Side-chain replacements in a nanobody directed at prefoldin subunit alpha from Methanosarcinaceae

The target was prefoldin subunit alpha from the archaeal family Methanosarcinaceae, possibly a single domain of it: MAEVSEEIRNLAARHQEFQRQAEALRQEMSMVQASIASCDQAIATINELKAASEAGRAAETMVPVGFGSYVYAEVKNPDKVVVNLGAGFSAEETAEAAVETLNRRKEQLTKILEQMNASLTKIAQGMQALETEAAKIQPGQA

The binder was a nanobody of 114 residues, and its starting sequence was: DVQLQESGGGLVQAGGSLRLSCAASGSIFDLNVVGWWRQAPGKEREFVARIILPEYIRLADSVKGRFTISIDSAENTLALQMNRLKPEDTAVYYCFAFQGELYWGQGTQVTVSS

Backbone model:
């Protein structure tokens, strides 16, 4: 085979491309995971404020005002929540409905994360297949 | 299998604007995630903006307030409006999509001169 070194270079280039895709995909997964954690934090905060109000305690929180500064605030109506629906839209919902909306969003993000993890597995299989093909061309050197 | 093609790159002076477009081979609304990454010379590819369809938009902190991501449903394209461009925005900009697998365009060069 007159072009063995070109074939090896082509396999290495494809392997490097899989590595770049896996790195990008891991970074996207990290961002999706952070979005899931943000949903969980919002749910926890809504539930804590509602529980405090139902127990007759002040529903207090700290409100950011910029430059790392904040003020203490009492939430007058913790059953009124403005939920970001995306694409520039928000809706006012009850606390219960807001938690349901946030849970649906978390489920959507979790499904995407599962698909991304499955895609990483396919990339790993593709890289292994290229390594196997390279070994056939250069036996004794993996 | 999703095919993506970027357009709209070029040379622009600092403070200027460019609009990138990305055409998809199928309906863009059938994708789970669409967005933009960029790669400056000698650096790793970095996130710029994404939409988790239909509604969740996220931008990198370095481009918030300057860049806007949107979908043009009539043209079936993803757009990135880039305003107040800086020399550090110089990079190859890649359209990406995730639908079971990660798909990339070939990239379009954006060069911002001082």
């Amino acid at each position: 085979m007159a072009e063995v070194s070109e074939e090896i270079r082509n396999l290495a280039a494809r392997h490097q491309e899989f590595q770049r895709q896996a790195e990008a995909l891991r970074q996207e997964m990290s961002m999706v995971q952070a979005s899931i954690a943000s949903c969980d934090q919002a749910i926890a905060t809504i539930n804590e404020l509602k529980a405090a109000s139902e127990a007759g305690r002040a529903a207090e929180t700290m409100v950011p005002v910029g430059f790392g500064s904040y003020v203490y605030a009492e939430v007058k109506n913790p059953d009124k929540v403005v939920v970001n629906l995306g694409a520039g839209f928000s809706a006012e919902e009850t606390a219960e409905a807001a938690v349901e909306t946030l849970n649906r969003r978390k489920e959507q993000l979790t499904k995407i994360l599962e698909q991304m993890n499955a895609s990483l597995t396919k990339i790993a299989q593709g890289m292994q297949a290229l390594e196997t093909e390279a070994a056939k061309i250069q036996p004794g050197q993996a | 299998d999703v095919q993506l093609q970027e357009s709209g790159g070029g040379l622009v002076q600092a403070g200027g604007s460019l609009r990138l477009s990305c055409a998809a081979s199928g309906s863009i609304f059938d994708l789970n995630v669409v967005g933009w990454w960029r790669q400056a010379p000698g650096k790793e590819r970095e996130f710029v903006a994404r939409i988790i369809l239909p509604e969740y938009i996220r931008l990198a902190d370095s481009v918030k307030g300057r860049f806007t991501i949107s979908i043009d449903s009539a043209e079936n394209t993803l757009a990135l409006q880039m305003n107040r461009l800086k020399p550090e925005d110089t990079a190859v900009y890649y359209c990406f999509a995730f639908q079971g697998e990660l798909y990339w365009g070939q990239g379009t060069q954006v060069t911002v001169s001082s």

Residues of both chains were numbered sequentially along the sequences shown, not by an antibody numbering scheme. Prefoldin is a chaperone that passes unfolded proteins on to other folding machinery. The structures described here were modelled, and each change in binding is a computational model's prediction, not an observation.

The modelled site lay mainly on two helical stretches of the target. One ran from Gln21 to Ser35 and the other from Arg105 to Lys122, with a small patch at Asn84 to Ala87 beside them. The surface was mixed: Leu25, Met31, Val32, Leu109, Ile112 and Met116 offered greasy contacts, while Glu28, Arg105 and Lys122 carried charge. In the starting complex, the binder's third loop placed Phe98 against Leu25, Gln115, Met116 and Ser119, and Leu102 against Ala24 and Leu25. Framework Trp37 packed on Gln27 and Glu28 and hydrogen-bonded to Glu28. The second loop reached Met31, Leu109 and the patch around Gly86.

The first candidate carried the replacement Phe98 to Arg in the third loop. The binder bearing it was predicted to stick to the target far worse than the parent, which was kept. Phe98 had packed on target residues Leu25, Gln115, Met116 and Ser119. For Arg98 the model gave no placement reliable enough to read contacts from. A plausible reason is that a long, charged side chain was a poor substitute for an aromatic ring against Leu25 and Met116.

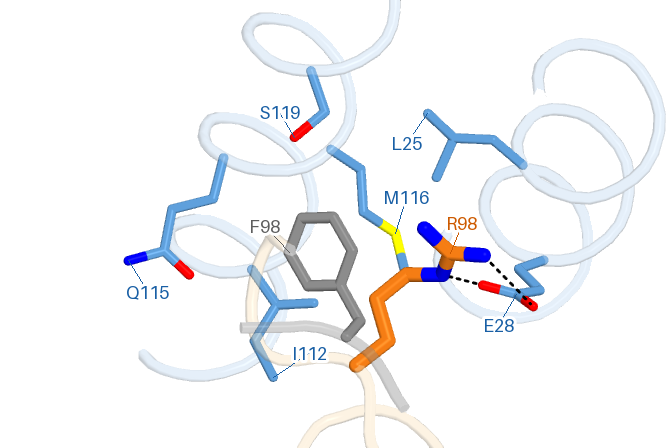
Close-up of Phe98 to Arg, with the old side chain in gray, the new one in orange, and target residues Leu25, Glu28, Ile112, Gln115, Met116 and Ser119 in blue. In every panel, a dashed line is a polar contact in that particular model; some don't hold up in repeat predictions, and the text doesn't count them.

The next candidate combined Asn32 to Arg in the first loop with Leu102 to Ala in the third. Together they likely made the binder, relative to the parent, a looser one by prediction, and neither was carried forward. Asn32 had made only marginal contact with target Ile112 and Gln115, whereas Leu102 had packed on Ala24 and Leu25. The variant's own contacts could not be read with confidence. Trimming Leu102 to a methyl group probably removed greasy surface, but the pair was tested together and the blame cannot be divided.

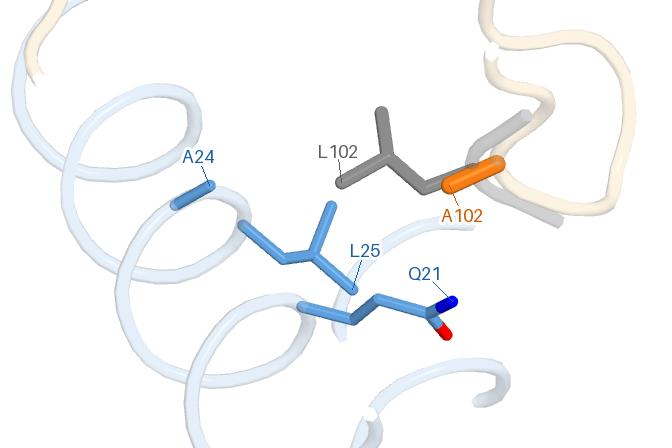
Close-up of Leu102 to Ala, with target residues Gln21, Ala24 and Leu25.

A first-loop candidate followed, Val33 to Ile. Status of this replacement: predicted affinity improved over the parent, and Ile33 was carried into all later candidates. Val33 had only brushed target Ile112 and Met116; Ile33 packed properly on Ile112. The likely reason is size, since one additional carbon gave the side chain more greasy surface to set against a greasy neighbor.

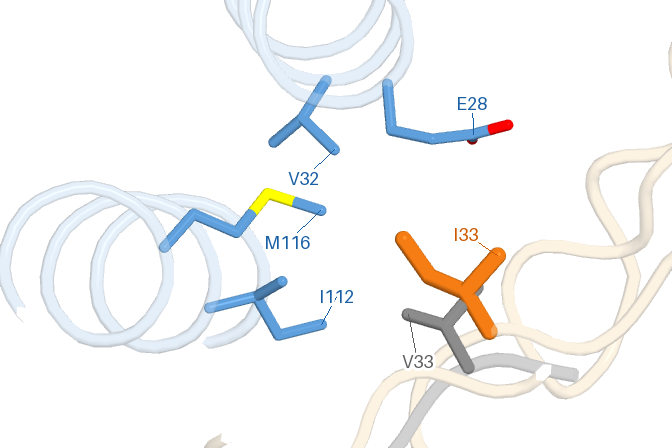
Close-up of Val33 to Ile, with target residues Glu28, Val32, Ile112 and Met116.

Attention then moved to the second loop, with Arg58 to Ser. The variant behaved, in the model, as an improved binder, and Ser58 joined Ile33 in the parent. Arg58 had made no lasting contact with the target, and Ser58 came only lightly against Met31. So slight a contact hardly accounts for the gain. One possibility is that a bulky charge was simply of no use beside Met31, but the contacts do not establish this.

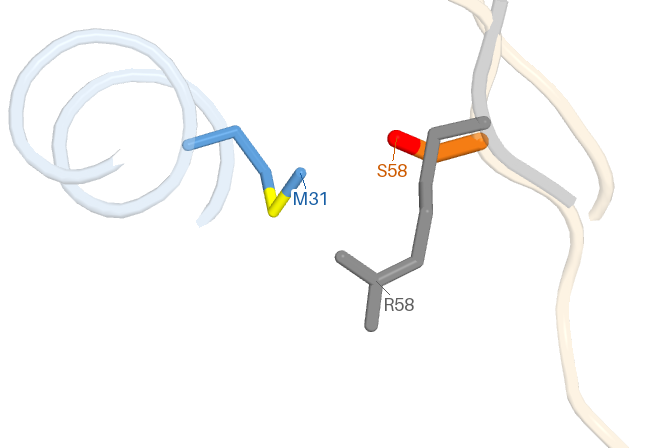
Close-up of Arg58 to Ser, with target residue Met31.

The following candidate paired Ile33 to Tyr in the first loop with Phe96 to Asn in the third. All told, this variant was predicted to bind the target more weakly than the parent, and both replacements were dropped. In the parent, Ile33 packed on target Met116 and Phe96 on Glu28. Tyr33 packed on Glu28, Val32 and Met116 and hydrogen-bonded to both the side chain and the backbone of Glu28, while Asn96 also hydrogen-bonded to Glu28. Elsewhere, Asn32 lost its contacts with Ile112 and Gln115, and Arg50 its packing on Glu28. New polar contacts therefore did not guarantee a gain; the losses nearby may have outweighed them. Which replacement did the harm was not resolved.

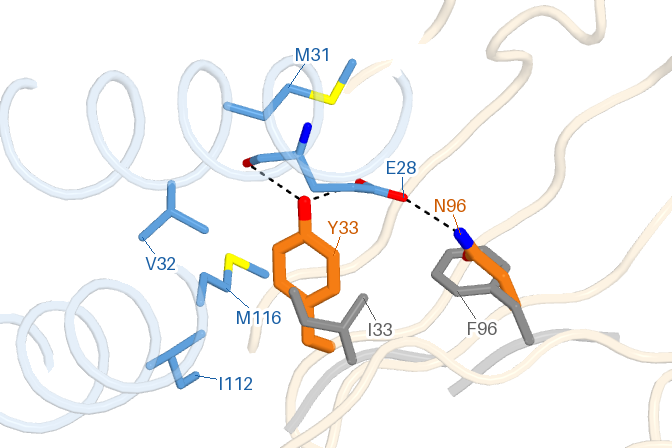
Close-up of Ile33 to Tyr and Phe96 to Asn, with target residues Glu28, Met31, Val32, Ile112 and Met116.

Position 58 was revisited with Ser58 to Thr. By prediction, this replacement appeared inconsequential for binding, and the parent kept its serine. Ser58 had only grazed target Met31, while Thr58, larger by a methyl group, packed on it. The added contact brought no visible benefit, which suggests that either small hydroxyl-bearing side chain suited this spot.

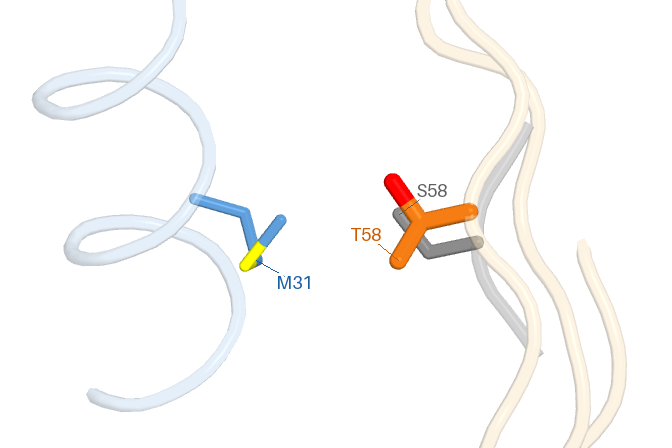
Close-up of Ser58 to Thr, with target residue Met31.

Another pair came next: Phe29 to Ser in the first loop and Pro54 to Ala in the second. The binder bearing both was predicted to stick to the target better than the parent, and both were carried forward. Neither Phe29 nor Ser29 made a steady contact with the target. Pro54 had packed on Gly86, whereas Ala54 formed a backbone-to-backbone hydrogen bond with Ala87, and neighboring Leu53 gained packing on Gln108 and Ile112. Replacing a rigid proline may have let this loop settle better against the target. Even so, the two replacements were never separated, and Ser29 may have contributed in ways the contacts do not show.

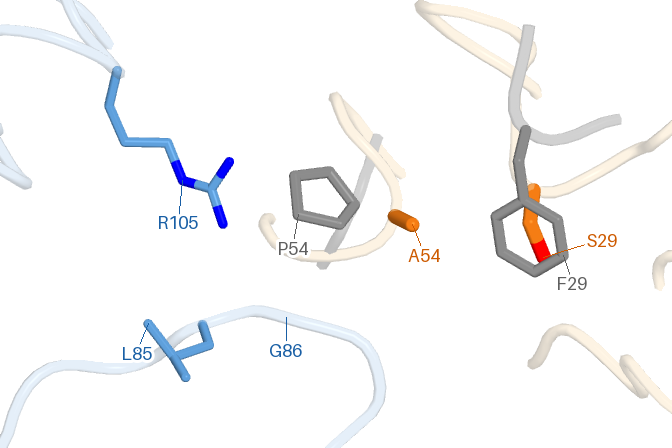
Close-up of Pro54 to Ala and Phe29 to Ser, with target residues Leu85, Gly86 and Arg105.

The third loop was then altered at two places, Phe98 to Ser and Leu102 to Phe. Together they likely made the binder, relative to the parent, a much looser one by prediction, and the parent stood. Phe98 had by now been packing on target Leu25, Ile112, Gln115 and Met116, and Leu102 on Ala24 and Leu25. No dependable pose emerged for the variant, so its new contacts are unknown. Serine is small and polar and could not have filled the place of the ring at 98, a likely cause of much of the loss, though the larger Phe102 may have added to it.

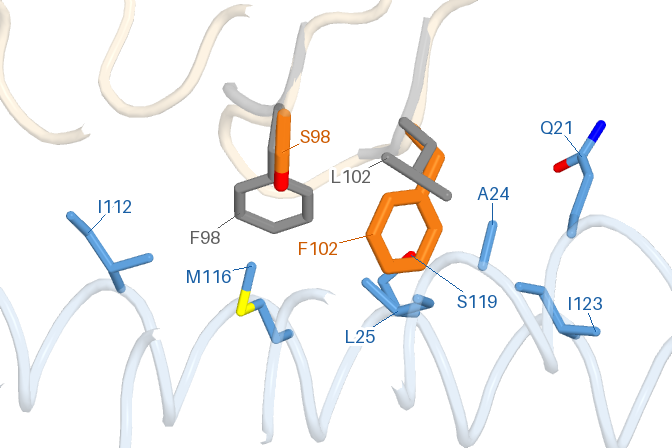
Close-up of Leu102 to Phe and Phe98 to Ser, with the variant laid onto the earlier design's pose and target residues Gln21, Ala24, Leu25, Ile112, Met116, Ser119 and Ile123.

Next came Tyr56 to Phe in the second loop. Status of this replacement: predicted affinity retained from the parent, which was left unchanged. Tyr56 had lightly touched target Met31 and Ser35, and Phe56 packed on Arg105. The two side chains differ only by a hydroxyl group, so that group was probably not needed here.

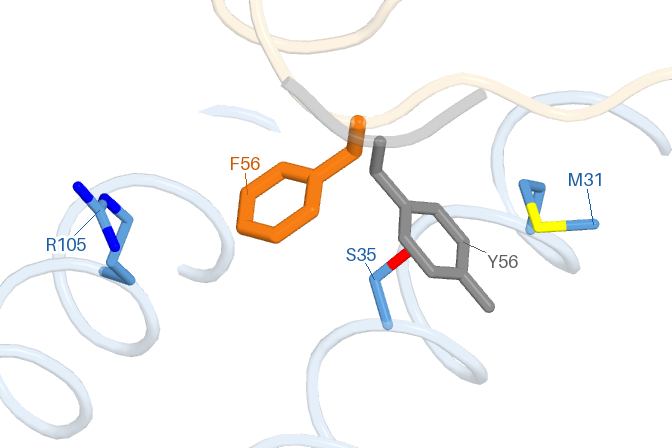
Close-up of Tyr56 to Phe, with target residues Met31, Ser35 and Arg105.

Asn32 to Ile was tried alone in the first loop. The variant behaved, in the model, as a compromised binder, and Asn32 stayed. Both Asn32 and Ile32 packed on target Ile112, so the direct contact was preserved. However, the binder's Phe98 lost its own packing on Ile112. The greasier side chain may have disturbed that arrangement, and more hydrophobic character was evidently no advantage in itself.

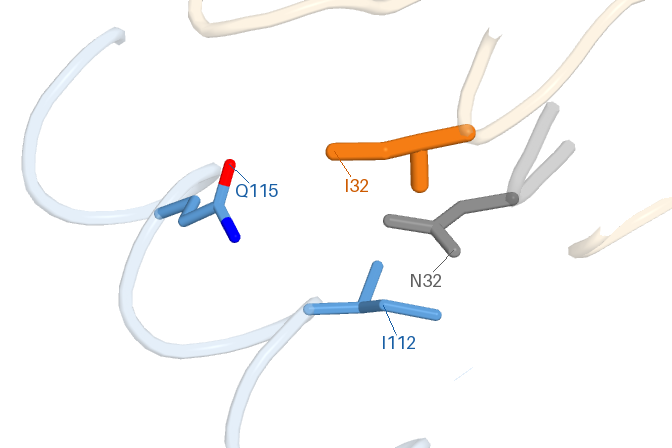
Close-up of Asn32 to Ile, with target residues Ile112 and Gln115.

In the second loop, Ala54 to Gly was examined. All told, this variant was predicted to bind the target no differently from the parent, and Ala54 was retained. The backbone hydrogen bond between Ala54 and target Ala87 gave way to a passing contact from Gly54. That hydrogen bond therefore seemed not to be decisive, and the alanine methyl group was probably dispensable.

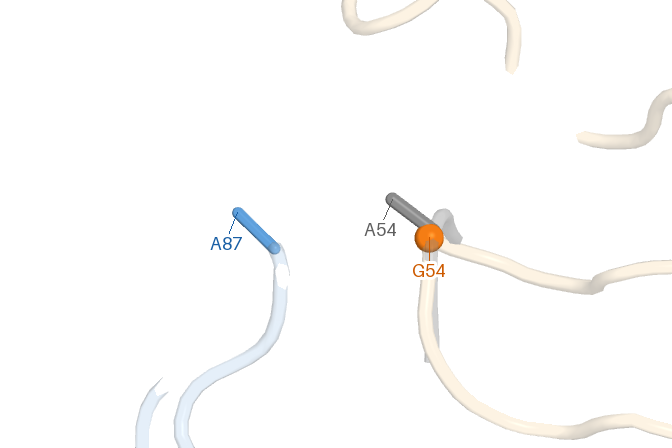
Close-up of Ala54 to Gly, with target residue Ala87.

A further pair joined Ile33 to Pro in the first loop with Phe98 to Trp in the third. Together they appeared detrimental to binding by prediction, and the parent was unchanged. Pro33 packed on target Met116, where Ile33 had lightly touched Glu28, Val32, Ile112 and Met116. Trp98 kept Leu25, Gln115 and Met116, added Ser119 and a hydrogen bond to Gln115, but lost Ile112. Leu102 gained a backbone hydrogen bond to Gln21, while Leu53 lost its packing on Ile112 and Glu101 its salt bridge with Lys122. Poorer contact around Ile112 may have contributed, but the result does not show whether tryptophan alone would have been acceptable.

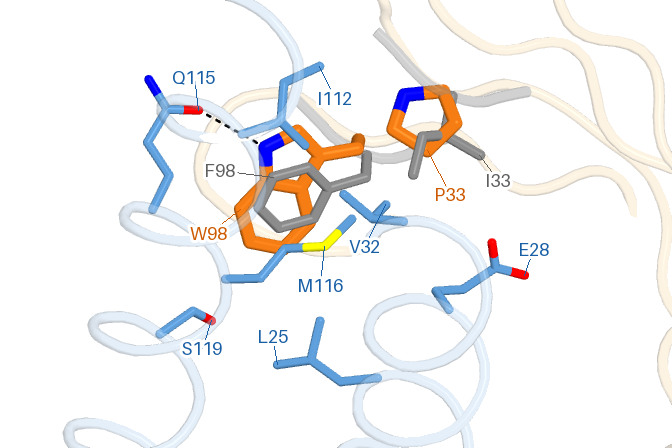
Close-up of Phe98 to Trp and Ile33 to Pro, with target residues Leu25, Glu28, Val32, Ile112, Gln115, Met116 and Ser119.

Glu101 to Phe then tested a charged position in the third loop. The binder bearing it was predicted to stick to the target as well as the parent, which was kept. Glu101 had formed a salt bridge with target Lys122; Phe101 merely skimmed Gln21 and Ser119, while Leu102 gained a backbone hydrogen bond to Gln21. The salt bridge thus appeared to add little, perhaps because other contacts made up for it.

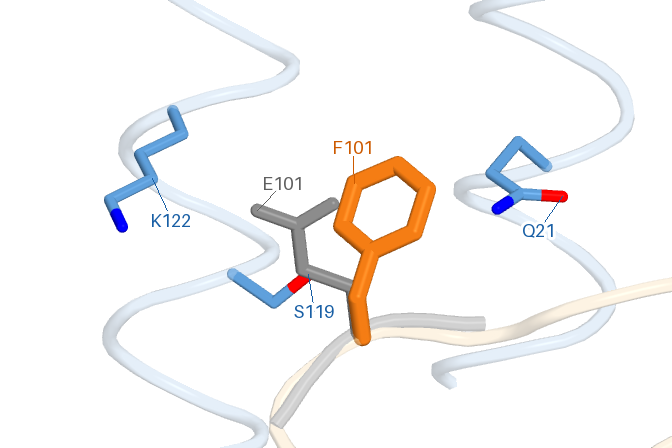
Close-up of Glu101 to Phe, with target residues Gln21, Ser119 and Lys122.

Ile52 to Val, in the second loop, was a milder change. It likely made the binder, relative to the parent, neither tighter nor looser by prediction, and Ile52 remained. Ile52 had lightly touched target Met31, Val32, Ser35 and Leu109, and Val52 packed on Met31. Both side chains are branched and hydrophobic, which probably explains why the exchange was neutral.

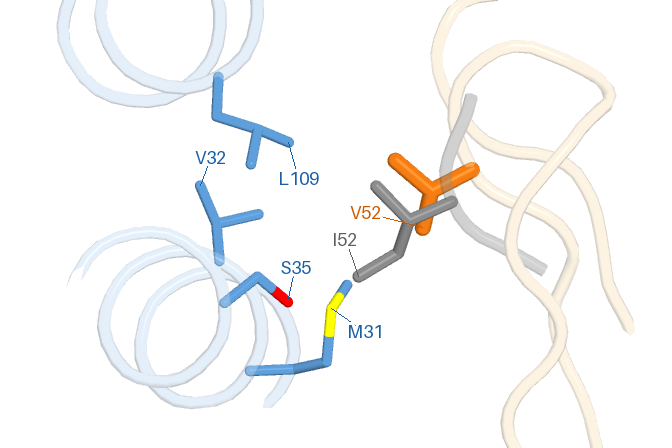
Close-up of Ile52 to Val, with target residues Met31, Val32, Ser35 and Leu109.

Position 101 was taken up again with Glu101 to Asp. Status of this replacement: predicted affinity retained from the parent, with Glu101 left in place. Asp101 kept the salt bridge with target Lys122 and added a hydrogen bond to Ser119. The shorter acid carried the same charge, so a similar result was reasonable, and the extra hydrogen bond brought no discernible gain.

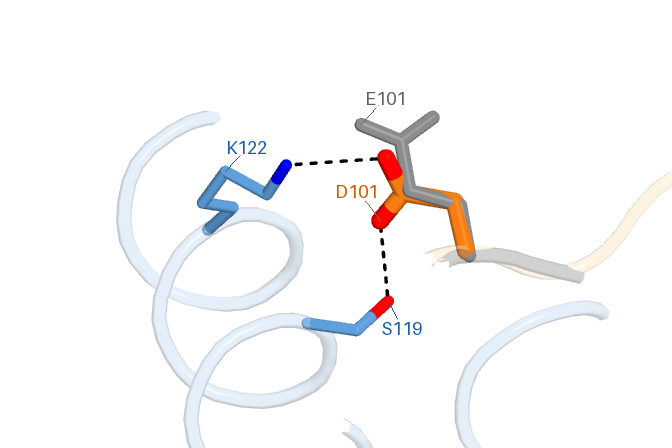
Close-up of Glu101 to Asp, with target residues Ser119 and Lys122.

The last candidate combined Arg50 to Ser in the second loop with Phe96 to Asp in the third. The variant behaved, in the model, as a binder equivalent to the parent, which was not replaced. Arg50 had packed on target Glu28 and Met31 and formed a salt bridge with Glu28, and Phe96 had packed on Glu28. Ser50 only grazed Met31, Asp96 brought a like charge close to Glu28, and Trp37 lost its hydrogen bond to Glu28. Those changes would suggest a loss. New packing by Ile33 on Met116, Phe47 on Met31 and Ile52 on Val32 may have offset them.

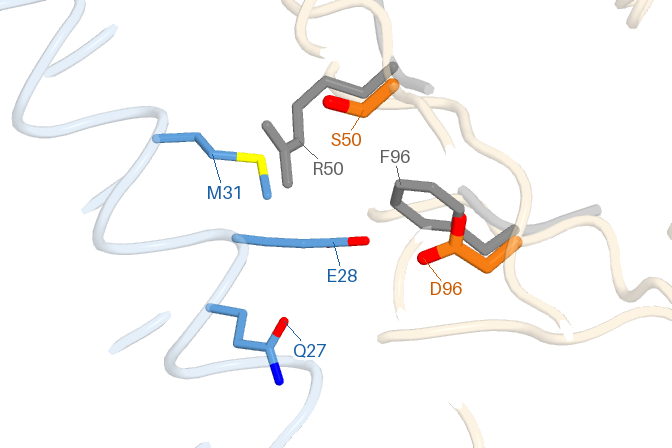
Close-up of Arg50 to Ser and Phe96 to Asp, with target residues Gln27, Glu28 and Met31.

The best design overall therefore carried Ser29, Ile33, Ala54 and Ser58, and was predicted to bind far better than the starting nanobody, with moderate confidence in its modelled interface: DVQLQESGGGLVQAGGSLRLSCAASGSISDLNIVGWWRQAPGKEREFVARIILAEYISLADSVKGRFTISIDSAENTLALQMNRLKPEDTAVYYCFAFQGELYWGQGTQVTVSS

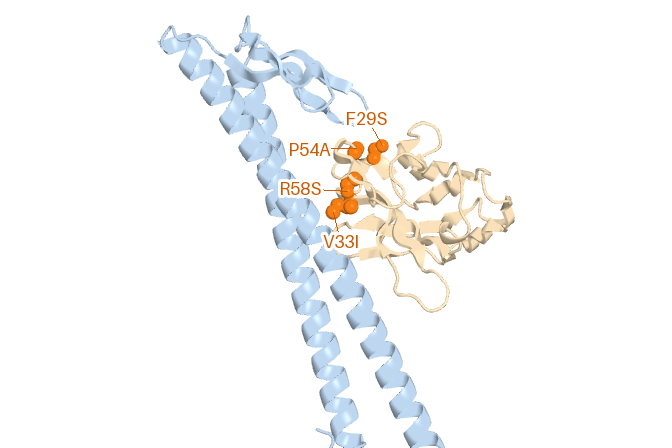
The whole final complex, with the target in pale blue, the binder in pale orange, and the side chains that differ from the start as orange spheres.

For this target, the predictions favor a hydrophobic core set against the two helices. Position 98 needs a large aromatic side chain: arginine alone was strongly unfavorable, serine was so in a pair, and tryptophan remains unresolved. Leu102 is best left alone, since its contacts with Ala24 and Leu25 were altered only in pairs that fared worse. At position 33, isoleucine was favored over valine, whereas tyrosine and proline appeared only in weaker pairs. Asn32 is worth keeping, because isoleucine was unfavorable there, and arginine accompanied a loss in a pair.

In the second loop, small side chains suited positions 54 and 58: alanine or glycine at 54, serine or threonine at 58. The gain on leaving Pro54 came together with Ser29, so its source remains uncertain. Position 52 accepted isoleucine or valine, and position 56 tyrosine or phenylalanine. Charge mattered less than might be expected, as Glu101 could become aspartate or even phenylalanine, and Arg50 and Phe96 could be changed together without a predicted penalty. The predictions thus advise against polar or charged replacements at Phe98, and against counting on a new hydrogen bond to repay disturbed packing around Ile112 and Met116.